# Mutating an antibody Fv against a YdeI/OmpD-associated protein

The target is a YdeI/OmpD-associated family protein from Bacteroidota: MKKSFIGEVTLHNSNLWGGHIKVPYEIAQFYSQKKVKRFICLLQKEIKINCAILSDGKGPFILINKEINKKLKKNIDETVLVELSPDDSKYGMEMPIEFEQCLMEDEAAYKFFENLSPGKQRNLIHLVLKIKNSDIRIRRSLSIIEHLNREQGELDFVKLNEVIKEFNQRFKIN

The starting Fv, with each chain numbered sequentially: VH: EVQLVQSGAEVKKPGSSVKVSCKASGYTIINDDIHWVRQAPGQSLEWIGYIQPLFGLTDYNQKFKNRATLTVDNPTNTAYMELSSLRSEDTAFYYCVNFKNSYSYWGQGTLVTVSS VL: DIQLTQSPSTLSASVGDRVTITCRASESISSNIKSEVTWFQQKPGKAPKLLMYANDKLGSGVPSRFSGSGSGTEFTLTISSLQPDDFATYYCQQDTPSYYSFGQGTKVEVK

A model of the two together, with the target as the first chain:
């Protein structure tokens, strides 16, 4: 889900901010529809920052501070190459799309998952990642969600394995 | 009563391997992660890795990833840590640990001494 | 690879003193990465004992004079009124991407 664009730099007359970079509406809309809020932003293929897409009624933009503006060495109305990618380091590992989509469809389970310790979150992600087949990933994800819902967010690997076995029998994949 | 009972002290030569056992009683290890942590005498704690016994999920401190192997024998309720290519710097107490939310259960420690 | 640095490394104190120990991550983990700090107490010749978990929650059976706080890259352990049983070494541990990090320890000793 990486997007690249040429951004126009606007400098701020402020002690706190160096300026901002306009983001094309279609790029901001693409990420908004996918509910992506945080990004790794690579400027001129050299300068990496964490950012969010903001709006102020004049359109979407990214803030840059004075230190970053100095490194860019750009004047008002000059352009920079911007590469945005979702900050998928949230859990310290790749989040499989199948698991994320299943969680997004079950608000209660998603809250339970988000309340787990970071180590437990990584354990569950790993259980899905070790599977290569997407349909089997979905079944595993639904088993995890069912377990979290049955146990009100308490992770119990023995009970989880029982749900996994139950779902494997009920939802066979040929 | 929850206990983690480790195997006895070991004296090893550089370049050899050691395998430390950790037998649990009072609970079944398959339901929790087992961590391994070491401490050189008079020094700070150092995390080696963990294993989730039921699914065999492992993760290691990068420092040990090429030399440490964590395994379990679920029928005997026992976890194992093997460390290969031993050096004098590996002289330490080695602990198995179950980190619960509000509790931690530690083995008694196994002194591994590496000397020629 | 994220390192935890505790300060001070050694602290001399008297019974009744308020003691504060700081644990800092060597780099800011991305603001969207969840992290939790656990605090341990260790006395000579014994395995560590859990004091605090999830940043600010007391371990089971831990006296209320212990408290924890912090988020992001900086966490603190406070002992409101030091007792004779509290002379020990204290470790922070953070669940971070790649592995579980320990701080180098803070020894609290008699003044």
């Amino acid at each position: 889900m990486k997007k690249s664009f040429i951004g126009e730099v606007t400098l701020h007359n402020s002690n706190l901010w160096g300026g901002h970079i306009k983001v094309p509406y279609e790029i901001a809309q693409f990420y908004s529809q996918k509910k992506v809020k945080r990004f790794i932003c690579l400027l001129q293929k050299e300068i990496k920052i964490n950012c969010a897409i903001l709006s102020d009624g004049k359109g979407p933009f990214i803030l840059i501070n004075k230190e970053i503006n100095k490194k860019l060495k750009k004047n008002i109305d000059e352009t920079v190459l911007v590469e945005l990618s979702p900050d998928d380091s949230k859990y310290g590992m790749e989040m499989p799309i199948e698991f994320e989509q299943c969680l997004m469809e079950d608000e209660a389970a998603y809250k339970f998952f988000e309340n787990l310790s970071p180590g437990k979150q990584r354990n569950l992600i790993h259980l899905v990642l070790k599977i290569k087949n997407s349909d089997i990933r979905i079944r595993r994800s639904l088993s995890i969600i069912e377990h979290l819902n049955r146990e009100q967010g308490e992770l119990d690997f023995v009970k989880l394995n029982e749900v996994i076995k139950e779902f494997n029998q009920r939802f066979k994949i040929n | 009563e929850v206990q983690l009972v480790q195997s006895g002290a070991e004296v090893k030569k550089p370049g050899s391997s050691v395998k430390v056992s950790c037998k649990a009683s009072g609970y079944t290890i398959i339901n929790d992660d087992i961590h391994w942590v070491r401490q050189a005498p008079g020094q700070s704690l150092e995390w080696i890795g963990y294993i989730q016994p039921l699914f065999g999920l492992t993760d290691y401190n990068q420092k040990f990833k090429n030399r440490a192997t964590l395994t379990v024998d679920n029928p005997t309720n026992t976890a194992y840590m093997e460390l290969s290519s031993l050096r004098s710097e590996d002289t330490a107490f080695y602990y198995c640990v179950n980190f619960k939310n509000s509790y931690s259960y530690w083995g008694q420690g196994t002194l591994v001494t590496v000397s020629s | 690879d994220i390192q935890l640095t505790q300060s001070p490394s050694t602290l001399s104190a008297s019974v009744g003193d308020r003691v504060t120990i700081t644990c800092r991550a060597s780099e800011s983990i991305s603001s969207n990465i969840k992290s939790e700090v656990t605090w341990f107490q260790q006395k000579p010749g014994k395995a560590p004992k859990l004091l605090m978990y999830a940043n600010d929650k007391l371990g089971s059976g831990v006296p209320s004079r212990f408290s924890g706080s912090g988020s992001g890259t900086e966490f603190t352990l406070t002992i409101s009124s030091l007792q004779p049983d509290d002379f020990a070494t204290y470790y922070c541990q953070q669940d971070t991407p790649s592995y579980y990090s320990f701080g180098q320890g803070t020894k609290v000793e008699v003044k």

All structures and binding effects here are computed, and none has been tested experimentally.

1. Is light-chain S31E/P97L predicted to enhance binding? No, predicted binding is about the same, so the starting Fv remains the template, the best design so far. Light-chain position 31 has no stable contact as serine or glutamate. Light-chain P97, in CDR-L3, only grazes target G92 and R122, and leucine gives up even that. Light-chain K34 also loses its hydrogen bond to the target N115 backbone, apparently at little cost.

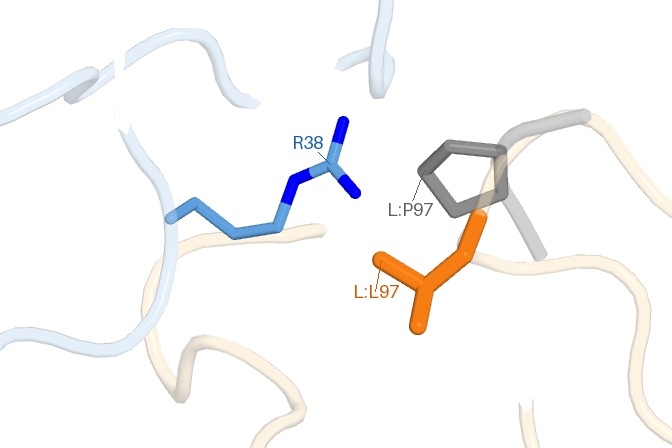
Light-chain P97L near target R38, with the old binder overlaid on the new pose and, as in all close-ups, the old side chain gray, the new one orange and target residues blue. The close-ups each come from a single predicted structure, whose polar contacts are dashed; the description keeps to bonds found in a majority of the models.

2. In the model, does heavy-chain N31D tighten or loosen the complex? It loosens the modelled complex greatly, and the template stays. Heavy-chain N31, in CDR-H1, hydrogen-bonds to target D156 and the backbone of F157 and V158, and rests against V158. The variant has no reliable pose, but aspartate would replace a hydrogen-bond donor with a negative charge beside target D156, a likely source of repulsion.

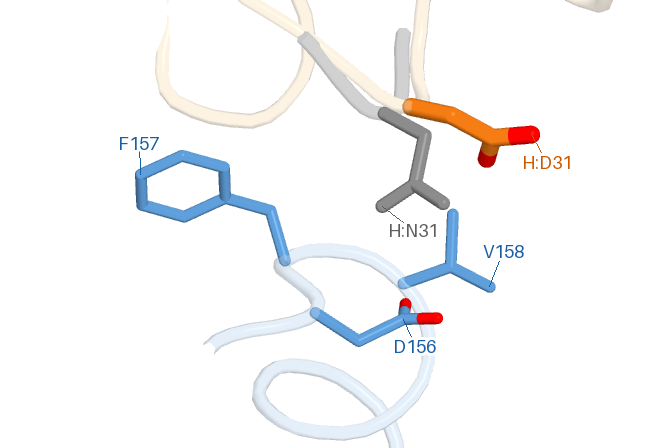
Heavy-chain N31D overlaid on the earlier pose, with target D156, F157 and V158.

3. Is heavy-chain D33N predicted to be a stronger or a weaker binder than the template? A stronger one, and it becomes the template. Both side chains at this CDR-H1 position hydrogen-bond to target N123. The pose shifts, and light-chain D95 loses its hydrogen bond to the target G119 backbone, so the contacts do not explain the gain. A neutral amide may be easier to bury here than a charge.

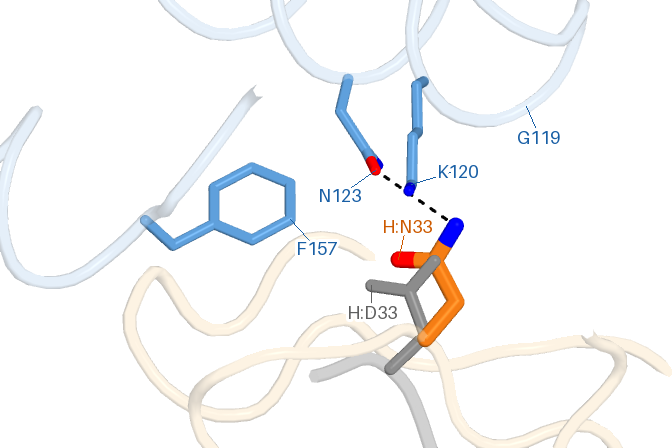
Heavy-chain D33N with target G119, K120, N123 and F157.

4. Would light-chain D95E/Y99G be expected to bind better than the template? Yes, it is the better predicted binder, and both CDR-L3 mutations carry forward. Light-chain D95 lies against target P118; the longer glutamate keeps that contact and restores the hydrogen bond to the G119 backbone. Light-chain position 99 has no lasting contact either way. As the pose shifts, heavy-chain Y50 meets target G119 and light-chain N32 meets target K90, while heavy-chain I30 leaves target V158. Glutamate's reach may help, but glycine could also contribute by reshaping the loop.

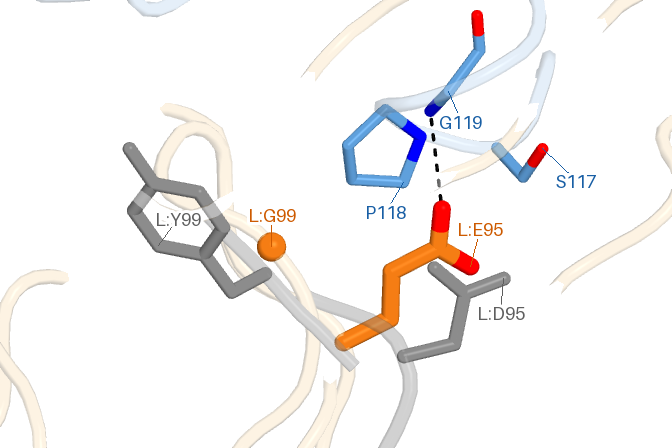
Light-chain D95E/Y99G with target S117, P118 and G119.

5. Does heavy-chain N33Y/Y50V enhance predicted binding? No, it reduces predicted binding, and the template stands. Heavy-chain Y33 keeps asparagine's hydrogen bond to target N123 and adds packing against K120, N123 and F157. In CDR-H2, however, valine loses the hydrogen bonds from heavy-chain Y50 to target N123 and the G119 backbone. The pose moves, drawing light-chain P97 off target K90 and Y91. These losses may outweigh the added packing.

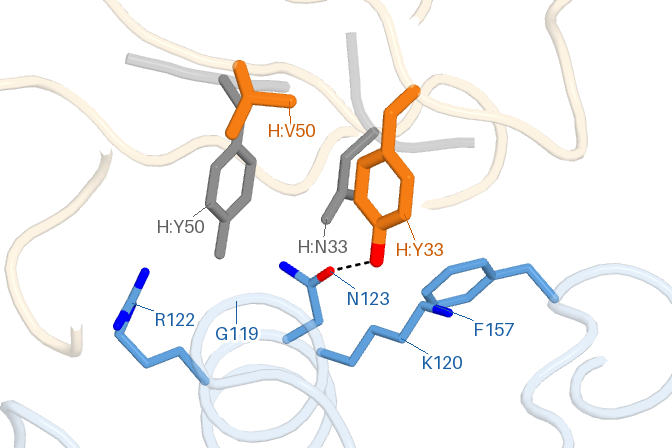
Heavy-chain N33Y/Y50V with target G119, K120, R122, N123 and F157.

6. Does heavy-chain Y50W/F55N tighten or loosen the modelled complex? It is predicted to loosen it sharply, so neither mutation is kept. In the template, heavy-chain Y50 hydrogen-bonds to the target, while heavy-chain F55, also in CDR-H2, nestles among target L127, F157, N161 and I164. No dependable pose emerges for the variant. Tryptophan lacks the hydroxyl and asparagine seems ill suited to a largely hydrophobic patch, so either could be responsible.

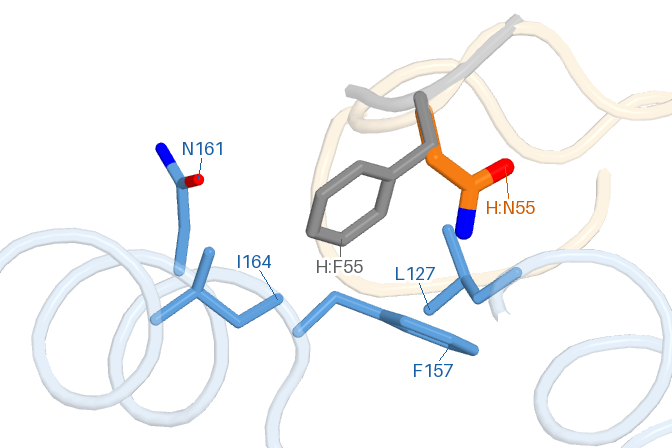
Heavy-chain F55N overlaid on the earlier pose, with target L127, F157, N161 and I164.

7. Which better describes heavy-chain D59Y with light-chain E95Y, a stronger predicted binder or a weaker one? A much weaker one, leaving the template in place. Heavy-chain position 59, in CDR-H2, trades a salt bridge with target R122 for packing against it and a hydrogen bond to the G92 backbone. Light-chain Y95 still touches target P118 but loses glutamate's hydrogen bond to the G119 backbone. This round cannot separate the two effects.

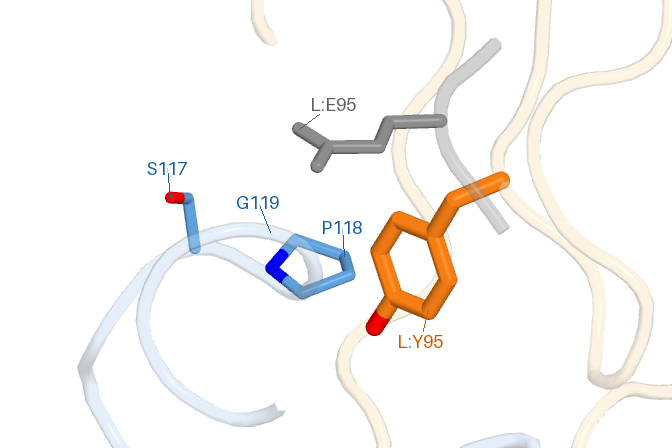
Light-chain E95Y with target S117, P118 and G119.

8. Is heavy-chain D59Y with light-chain N32R predicted to be a better binder than the template? Yes, it is, and it becomes the new template. Heavy-chain Y59 replaces aspartate's salt bridge with a hydrogen bond to the target G92 backbone and packing against G92, M93 and R122. In CDR-L1, light-chain R32 retains asparagine's packing and backbone hydrogen bond with target K90, despite the nearby like charge. It also reaches target Y91, hydrogen-bonds to Q121 and forms a salt bridge with E114. Target R122 gains a salt bridge with light-chain E95 and a hydrogen bond with heavy-chain Y50. The broader interface plausibly explains the gain, which belongs to the pair.

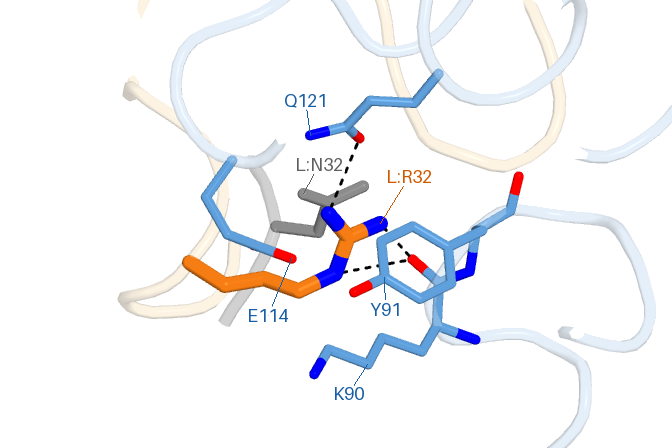
Light-chain N32R with target K90, Y91, E114 and Q121, the old binder overlaid on the new pose.

9. Is heavy-chain N31Y/F55Y expected to enhance binding? No, predicted binding falls steeply, and the template is retained. The model cannot place this variant with confidence. Tyrosine may be too bulky to copy the hydrogen bonds of heavy-chain N31 to target D156 and the F157 backbone. The added hydroxyl at heavy-chain position 55 may also fit poorly near target L127 and I164.

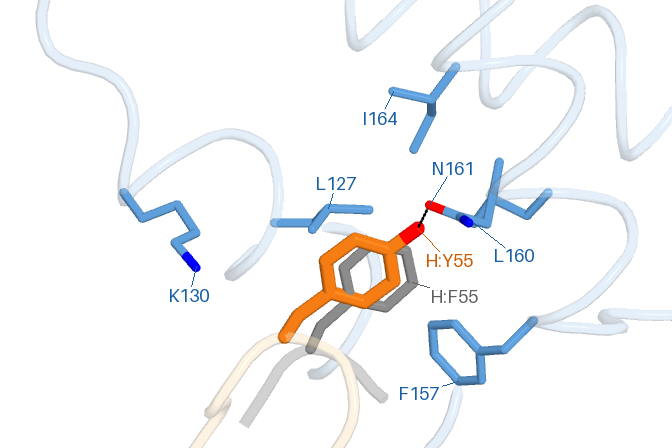
Heavy-chain F55Y with target L127, K130, F157, L160, N161 and I164.

10. In the model, does heavy-chain N33T with light-chain E95N tighten or loosen the complex? It loosens the modelled complex severely, and both mutations are dropped. With no trustworthy pose, only the old contacts offer clues. Threonine may not reach target N123 as heavy-chain N33 does. Asparagine lacks the charge for the salt bridge between light-chain E95 and target R122, and may fall short of the G119 backbone.

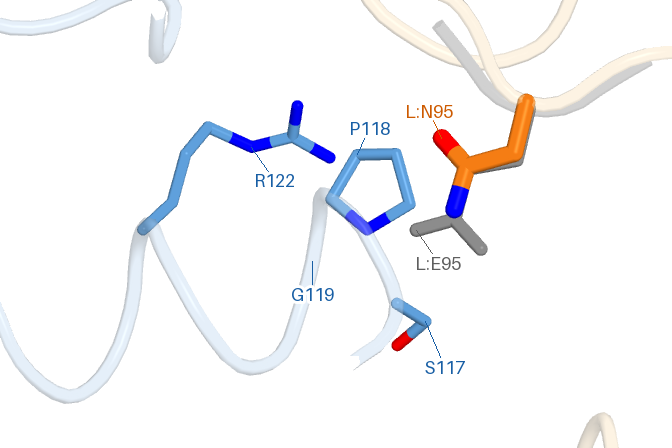
Light-chain E95N overlaid on the earlier pose, with target S117, P118, G119 and R122.

11. Is light-chain K34S/P97R a stronger or a weaker predicted binder? Neither; it is about equivalent, so the template stays. Light-chain K34 has no persistent contact in this template, and serine merely brushes target P118. Light-chain R97 keeps proline's contact with target Y91 and its main-chain hydrogen bond to R122, and adds packing against K90. Light-chain R32 loses its salt bridge to target E114 but also escapes the charge of K90, so gains and losses may cancel.

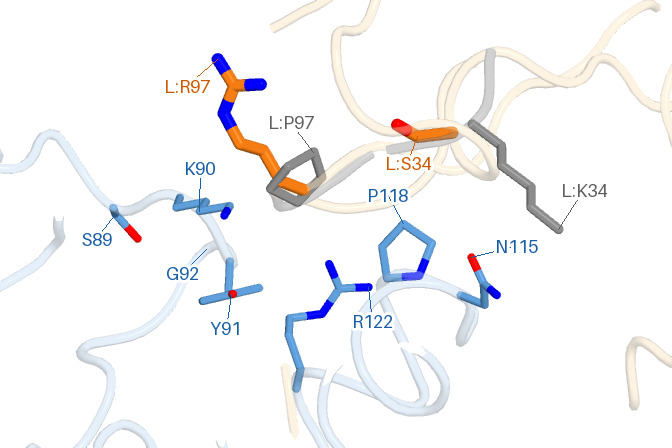
Light-chain K34S/P97R with target S89, K90, Y91, G92, N115, P118 and R122.

12. Would heavy-chain N31R/Y59R be expected to bind better than the template? No, it is a far poorer predicted binder and is discarded. Heavy-chain R31 turns asparagine's hydrogen bond with target D156 into a salt bridge, but heavy-chain R59 loses all of tyrosine's contacts with target G92, M93 and R122. The pose shifts, and heavy-chain Y50 switches from target R122 to N123. Repulsion from target R122 may keep the arginine at 59 away, though either mutation could cause the decline.

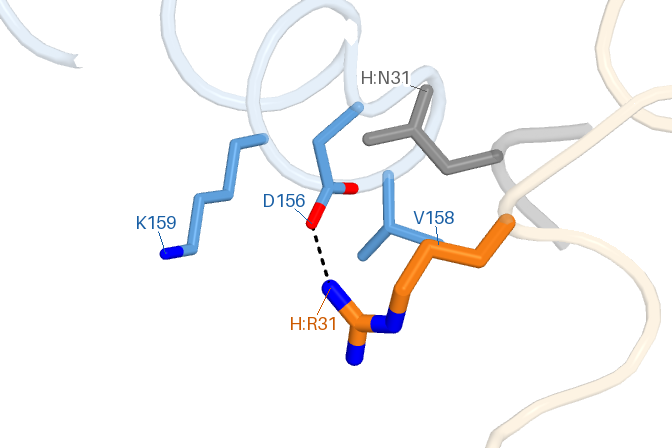
Heavy-chain N31R with target D156, V158 and K159, the old binder overlaid on the new pose.

13. Does heavy-chain Y50R enhance predicted binding? No, it greatly reduces predicted binding, and tyrosine is kept. Heavy-chain Y50 hydrogen-bonds to target R122 and the G119 backbone. Arginine exchanges these for a hydrogen bond to target N123 and puts its positive charge close to R122. The lost bonds and the repulsion probably both count.

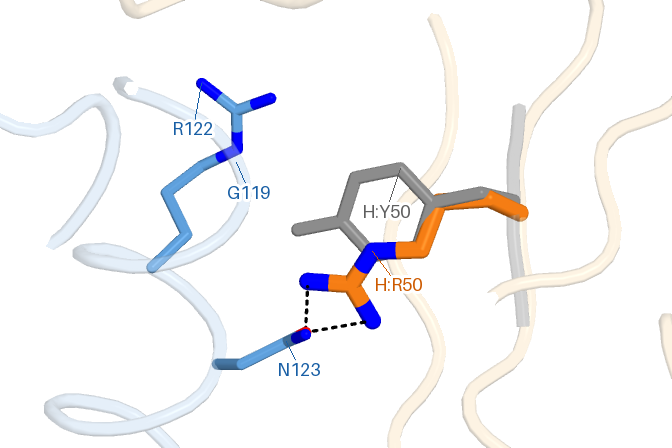
Heavy-chain Y50R with target G119, R122 and N123.

14. Does heavy-chain N31R/N33S tighten or loosen the modelled complex? It is predicted to loosen it considerably, so the template holds. Heavy-chain R31 forms a salt bridge with target D156 and touches V158, but loses asparagine's hydrogen bond to the F157 backbone. The short heavy-chain S33 only skims target N123, losing the hydrogen bond there, although heavy-chain Y50 gains one. As in round 12, a salt bridge to target D156 is not enough to rescue the pair.

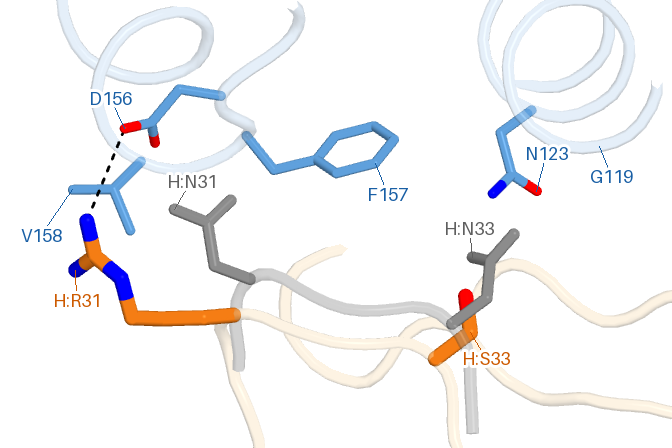
Heavy-chain N31R/N33S with target G119, N123, D156, F157 and V158.

15. Which better describes light-chain E95Y, a stronger predicted binder or a weaker one? A far weaker one, and glutamate stays. Tyrosine lies against target P118 and R122 and hydrogen-bonds to R122, but gives up the salt bridge and the hydrogen bond to the G119 backbone. Light-chain R32 also loses its salt bridge with target E114. Since this mutation is costly alone, it probably drove the result in round 7 too.

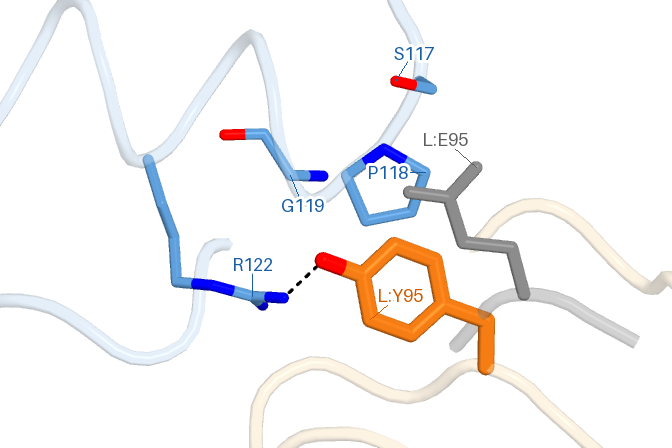
Light-chain E95Y with target S117, P118, G119 and R122.

16. Is heavy-chain N31I/F55T predicted to be a better binder than the template? No, it is a much poorer one in the model and is not adopted. No credible pose is found. Isoleucine's side chain cannot hydrogen-bond to target D156 as heavy-chain N31 does, and threonine would cover little of the patch around target L127, F157 and I164 that heavy-chain F55 occupies. Their separate shares are unknown.

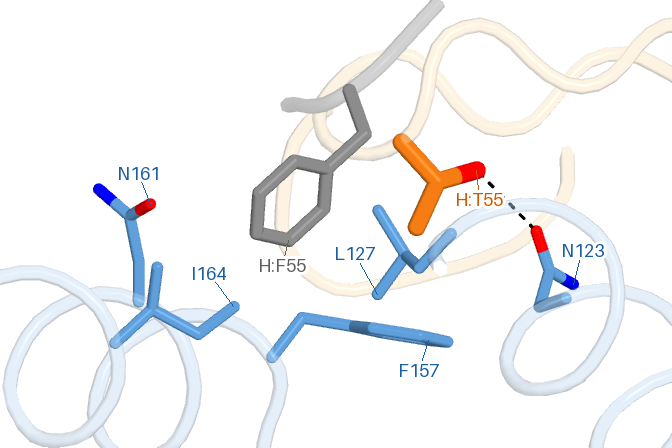
Heavy-chain F55T with target N123, L127, F157, N161 and I164.

The best design overall is the template from round 8, which carries heavy-chain D33N/D59Y and light-chain N32R/D95E/Y99G. It has a confidently modelled interface and is predicted to bind far better than the starting Fv.

Its sequence is: VH: EVQLVQSGAEVKKPGSSVKVSCKASGYTIINDNIHWVRQAPGQSLEWIGYIQPLFGLTYYNQKFKNRATLTVDNPTNTAYMELSSLRSEDTAFYYCVNFKNSYSYWGQGTLVTVSS VL: DIQLTQSPSTLSASVGDRVTITCRASESISSRIKSEVTWFQQKPGKAPKLLMYANDKLGSGVPSRFSGSGSGTEFTLTISSLQPDDFATYYCQQETPSGYSFGQGTKVEVK

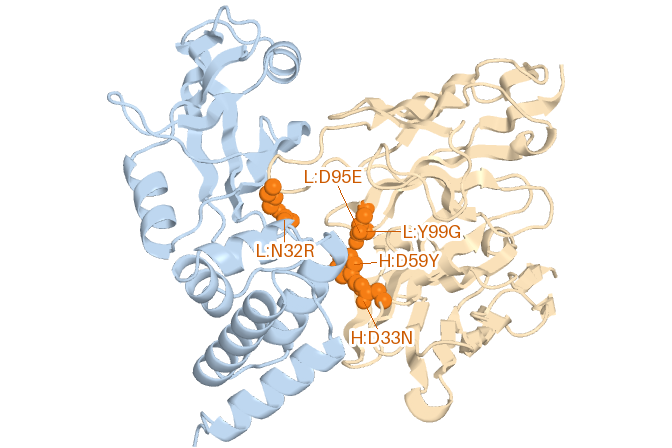
The final complex, with the target pale blue, the binder pale orange and side chains that differ from the start shown as orange spheres.

The predictions favor neutral amides at heavy-chain positions 31 and 33, facing target D156 and N123. Around target G119 and R122, they favor a hydrogen-bonding tyrosine at heavy-chain 50 and a long acidic side chain at light-chain 95, the latter introduced together with glycine at light-chain 99. Heavy-chain Y59, against target G92, M93 and R122, and light-chain R32, reaching target E114 and Q121, are favored as a pair.

The target's helical surface around L127, F157, V158 and I164 appears to want hydrophobic cover, supplied by heavy-chain L54, F55 and L57. The leucines were never varied, and F55 was replaced only alongside other mutations, always with a large predicted loss. Light-chain positions 31, 34 and 97 seem more tolerant, at least in the pairs tried.

The predictions argue against an acid at heavy-chain 31 beside target D156, a positive charge at heavy-chain 50 beside target R122, and an aromatic ring in place of light-chain E95. Less directly, they discourage shortening heavy-chain N33 or counting on a new salt bridge or extra packing to repay lost hydrogen bonds.